Shaping a minibinder against an OsmC family protein

A tyrosine in a surface loop is the most distinctive residue of this site on an OsmC family protein from Actinomycetaceae. Near it lie a serine, a glycine and leucines, with acidic residues on either side.

Target sequence: MTETPTTKPEGFTVERTGERQYSAKSERGSELVIGYGLGEFSPGDLLKLAILGCNALSSEARFARVLGEDFEITGSITADYLKEEDRFTSFKVELAPDLSGLYPEDRAQLLERAARAVQHYCTISHTVEKSAATTLEIDGTQV

Starting binder, 69 residues: SAELIRELKRLIRRFRRYLRFIIPAMRKLAKSKNGEEAERDIEHIRLLIELARETRREIIEVIKEIAAQ

Folding the sequences together gives this model.
């Protein structure tokens, strides 16, 4: 008789594991280390990866339809930072699919459709472009 | 090495993709409306063949590197 797994509540958590170092976990079993050292992701790194990943995922179906399910793509992201305000001021996502077998007009059409898909489906881009409110509670007190 | 195996798989996928594009290009050629369109489609088919041949050469080189390990 096998033990029935229990469903965990959804949530993202961190636990401090050292100076400037936090172990982050999700209900889906993903883990990473938040920090500024080797092998760690800073909060800024995670923001960049969320934007990049969302753009890639939002456009994936358009590329797969034209290029095939095994299409090749790489991507990168850069950001501008304003020290005086301690914030990122812009992000540039570059997606580099392998289009080398397509007619030029088919390439242009695919890129336009992929761009529209990102504009329509990418929640993270929408969130960054329109801002969101945050609140903070420390030891049960909203500050 | 795991890196060479990943590269080989990537190249095989690329090779298959070029081959998949040839049939639609030939269909465009058969439907071309004038000599200019036909010449353009013929040149595109030639490009696909050359891309596939280049990819095949790269596959052979990676196989040689794997065999040499």

All structures and binding effects here are predictions from computer-built interfaces, not measurements. The binder's first helix runs past the target's Asp70, Glu72 and Asp98, and its second faces the stretch from Ser100 to Glu105. Each substitution is made in the working design, the best binder so far.

Should the binder carry R40Y, its predicted affinity falls sharply. Arg40, in the second helix, lies against the target's Tyr103 and forms a salt bridge with Glu105. The variant has no reliable docked position, perhaps because tyrosine lacks the charge for that pairing. Arg40 stays.

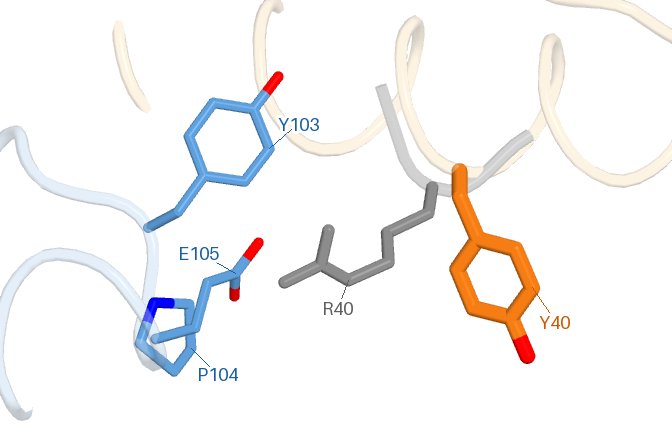
R40Y overlaid on the working design near Tyr103, Pro104 and Glu105, with the old side chain gray, the new one orange and target residues blue. The close-ups each come from a single predicted structure, whose polar contacts are dashed; the text counts only contacts that most of the models share.

Once Y18F and R40H are introduced, the modelled interaction weakens greatly, and the binder cannot be placed with confidence. Tyr18, in the first helix, hydrogen-bonds to the target's Ser100 and touches Gly101. Phenylalanine lacks its hydroxyl, while histidine is shorter than Arg40 and mostly uncharged. Either could be responsible, and neither is kept.

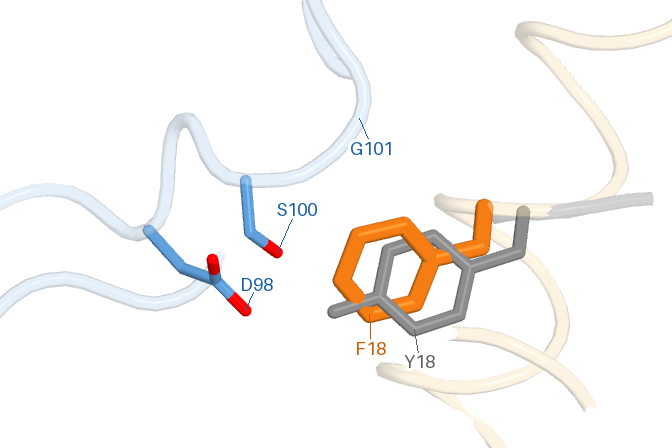
Y18F overlaid on the working design near the target's Asp98, Ser100 and Gly101.

With R10K and R13G modifying the first helix, predicted affinity rises. Lys10 touches the target's Glu72 without the former salt bridge, and Gly13 only grazes Asp70, where arginine rested. These lighter contacts do not explain the gain. The pair enters the working design.

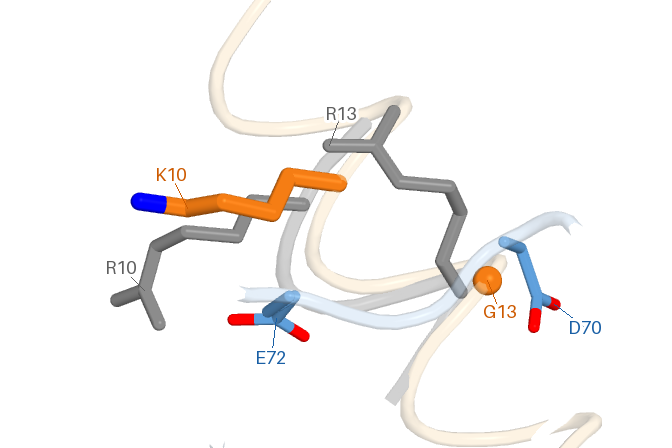
R10K and R13G beside the target's Asp70 and Glu72.

Between the working design and its H44L variant, the better predicted binder is the working design, by far. His44, in the second helix, hydrogen-bonds to the backbone of the target's Gly101 and contacts Leu102 and Tyr103. Leucine's side chain cannot make that bond, which may be why the variant finds no convincing position.

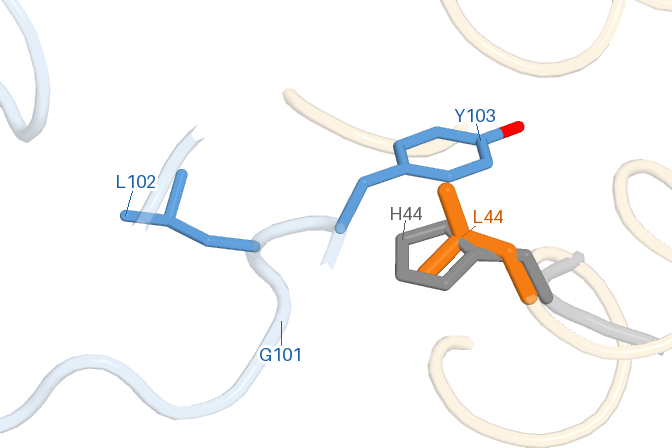
H44L overlaid on the working design near the target's Gly101, Leu102 and Tyr103.

Carrying R40Y, now alongside Lys10 and Gly13, the binder is predicted to be much weaker than the working design. Docking is again uncertain, suggesting that a ring is a poor exchange for arginine's reach across the target's Tyr103 to Glu105. Arg40 remains.

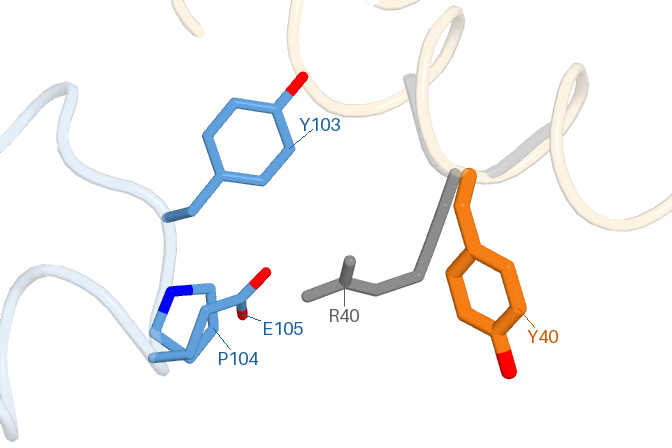
R40Y overlaid on the updated working design near the target's Tyr103, Pro104 and Glu105.

Should the binder carry K10R and R20H, its computed affinity drops steeply, with no dependable binding geometry. Lys10 touches the target's Glu72, and Arg20, further along the first helix, forms a salt bridge with Asp70. The starting binder docked with Arg10, so suspicion falls on losing Arg20's charge, though this is not isolated. Both are discarded.

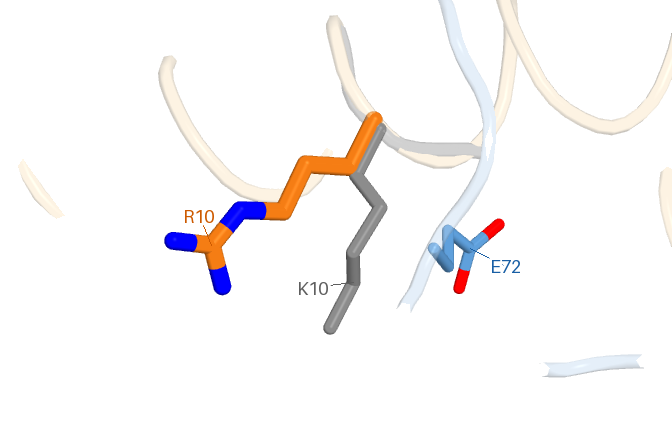
K10R overlaid on the working design near the target's Glu72.

Once Q69N is introduced, the predicted interaction persists essentially unaltered. Neither amide makes a lasting target contact from the binder's C-terminal tip, so shortening the side chain probably matters little. Gln69 is retained.

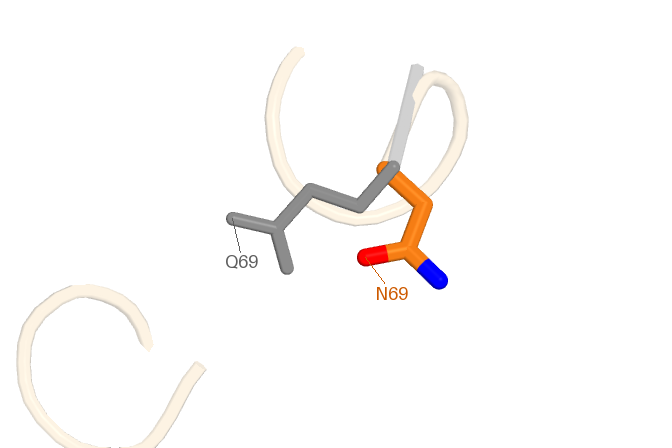
Q69N, with no target residue close enough to show.

The substitution A25S modifies the first helix, and predicted affinity falls a long way. Ala25 just brushes the target's Tyr103, yet the serine variant cannot be docked reliably. So light a contact hardly explains this; a hydroxyl may be unwelcome beside the ring, or serine may destabilize the helix. Ala25 stays.

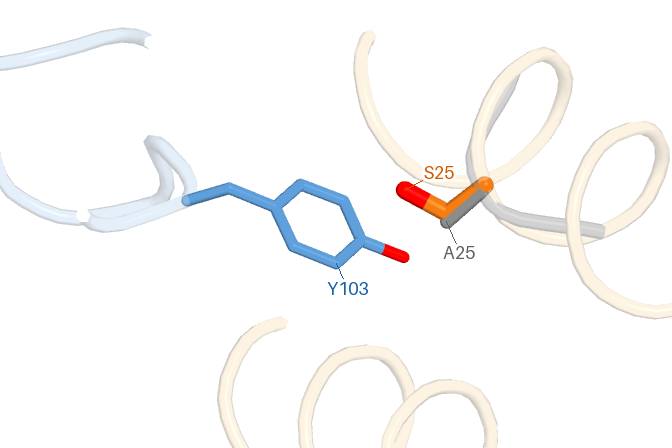
A25S overlaid on the working design near the target's Tyr103.

Of the working design and a variant with F21V and L48I, the working design is predicted to bind far better. The binder's Phe21 covers the target's Leu67, Gly101 and Leu102, while Leu48 meets Gly101 from the second helix. Valine is much smaller than phenylalanine, and both replacements branch near the backbone, which suits helices less well. Either might explain why no trustworthy complex emerges.

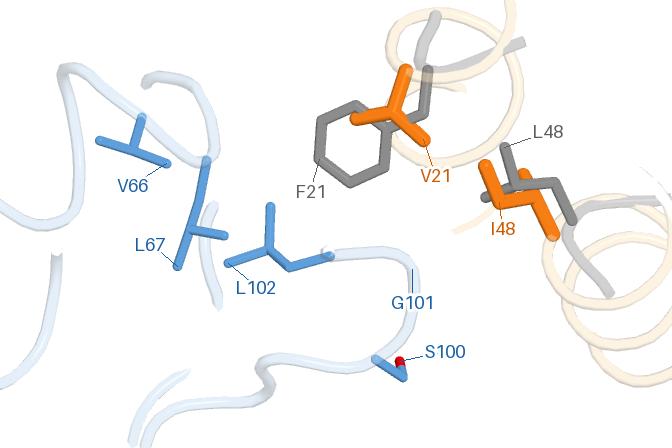
F21V and L48I overlaid on the working design near the target's Val66, Leu67, Ser100, Gly101 and Leu102.

Carrying F21W, the binder is predicted to be weaker than the working design. Tryptophan keeps the contact with the target's Gly101 but trades Leu67 and Leu102 for Asp98 and Ser100. Among other shifts, the binder's Arg17 loses its salt bridge with Asp70. The larger ring seems to fit the leucine patch less well, and Phe21 stays.

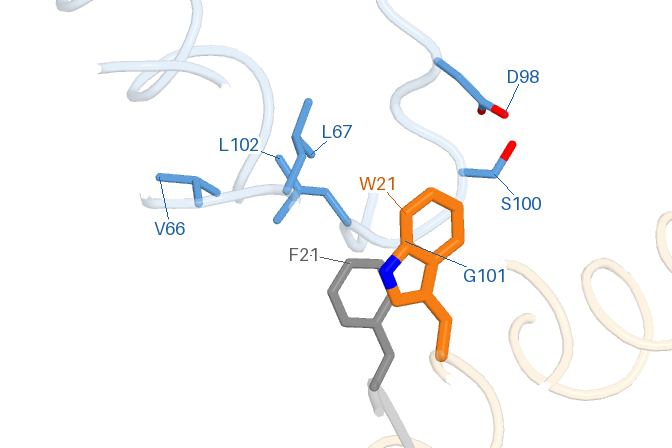
F21W among the target's Val66, Leu67, Asp98, Ser100, Gly101 and Leu102.

Should the binder carry P24A, its predicted affinity rises. Neither residue holds a target contact, and the binder's Lys28 even loses its salt bridge with the target's Glu105. The gain may come from the fold: proline interrupts backbone hydrogen bonding in the first helix, and alanine can restore it. Ala24 is carried forward.

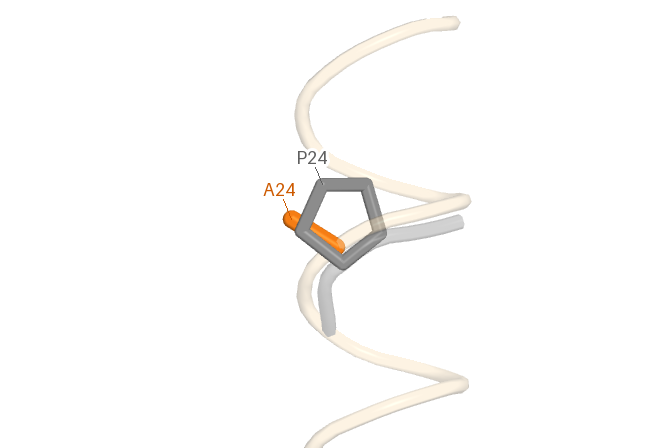
P24A, with no target residue close enough to show.

Once G13M and L51V are introduced, the computed interaction weakens severely. Like glycine, Met13 merely skims the target's Asp70. In the second helix, the shorter Val51 loses leucine's contact with Ser100. The binder's Arg14 also loses its salt bridge with Asp98. The damage cannot be assigned to one substitution, and both are dropped.

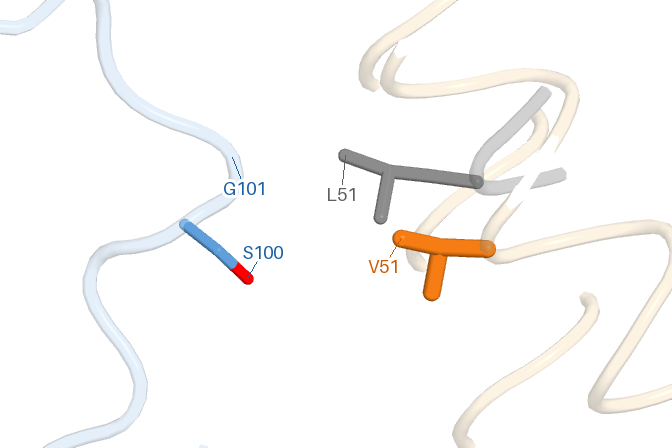
L51V beside the target's Ser100 and Gly101.

Through D41H the second helix is modified, and predicted affinity rises. Asp41 hydrogen-bonds to the target's Tyr103; histidine keeps such a bond and also lays its ring against the tyrosine. The binder's Lys28 gains a salt bridge with Asp106. Removing a negative charge near this acidic surface may help too. His41 joins the working design.

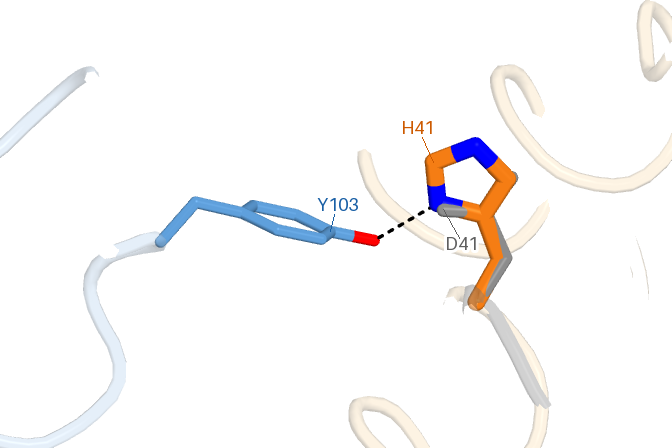
D41H beside the target's Tyr103.

Between the working design and its G13R variant, the better predicted binder is the working design. Arg13 rests against the target's Asp70, and the binder's Arg17 gains a salt bridge there, but Arg17 leaves Leu67 and Ala25 loses its contact with Tyr103. A long side chain here may shift the helix unfavorably. This isolated reversal suggests that glycine contributed to the earlier paired gain, and Gly13 stays.

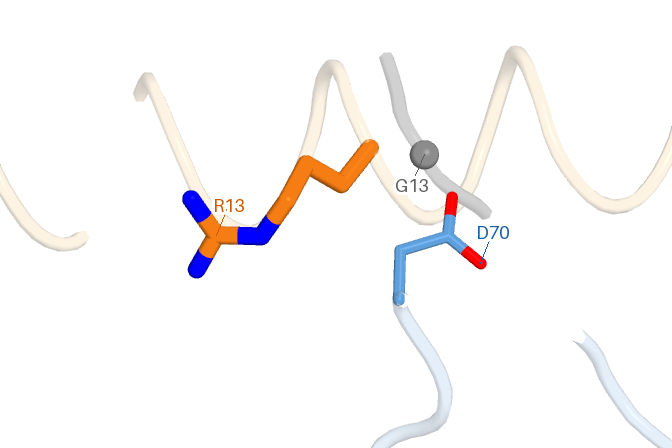
G13R beside the target's Asp70.

Carrying H41I, the binder is expected to be far weaker than the working design. Isoleucine still touches the target's Tyr103 but cannot hydrogen-bond to it, as both aspartate and histidine do. The binder's Arg14 and Arg17 also lose their salt bridges with Asp98. Nonpolar contact alone appears insufficient, so His41 remains.

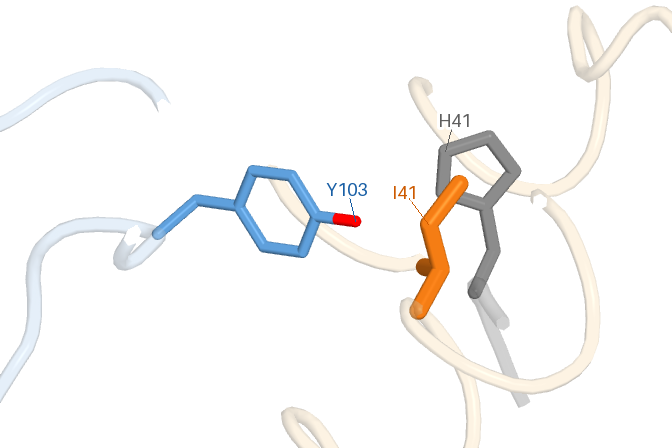
H41I beside the target's Tyr103.

Should the binder carry M26K, its predicted affinity holds roughly steady. Neither side chain at this first-helix position engages the target consistently, so the added charge presumably finds no partner there. Met26 is kept.

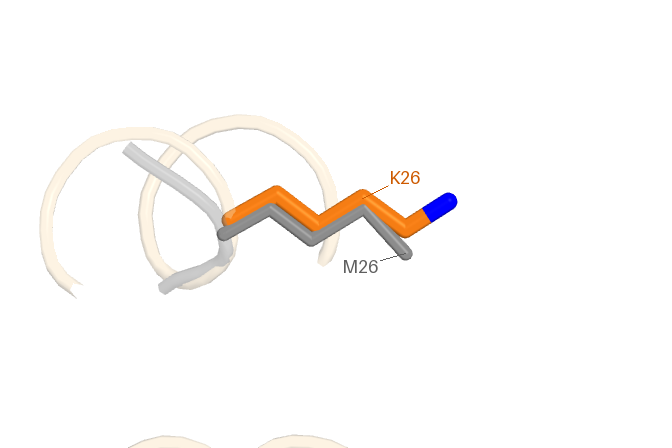
M26K, with no target residue close enough to show.

The best design overall combines R10K, R13G, P24A and D41H. It is predicted to bind far better than the starting binder, with a confidently modelled interface.

Final sequence: SAELIRELKKLIGRFRRYLRFIIAAMRKLAKSKNGEEAERHIEHIRLLIELARETRREIIEVIKEIAAQ

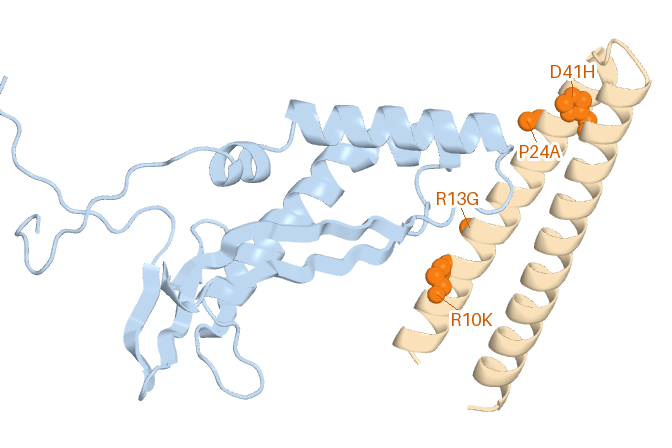
The final complex, with the target pale blue, the binder pale orange and the side chains that differ from the start as orange spheres.

The predictions favor a binder that surrounds the target's Tyr103. Binder position 41 does best with histidine, offering both a hydrogen bond and ring contact. Arg40 and Lys28 lie along the tyrosine and reach Glu105 and Asp106, small Ala25 sits against it, and His44 touches it while bonding to the Gly101 backbone.

Over the target's Ser100, Gly101 and Leu102, the favored binder has phenylalanine at 21, supported by Tyr18, Leu48 and Leu51, though those three were changed only in pairs with other positions. Positive side chains suit the acidic flank: the binder's Arg14 and Arg17 pair with Glu72 and Asp98, Lys10 touches Glu72, and Arg20 bonds to the backbone of Val66 and Leu67.

In the binder, the predictions argue against proline at 24, serine at 25, tryptophan at 21, tyrosine at 40, and purely nonpolar side chains at 41 or 44. They also prefer glycine to arginine at 13, so an acidic neighbor does not always call for another positive charge.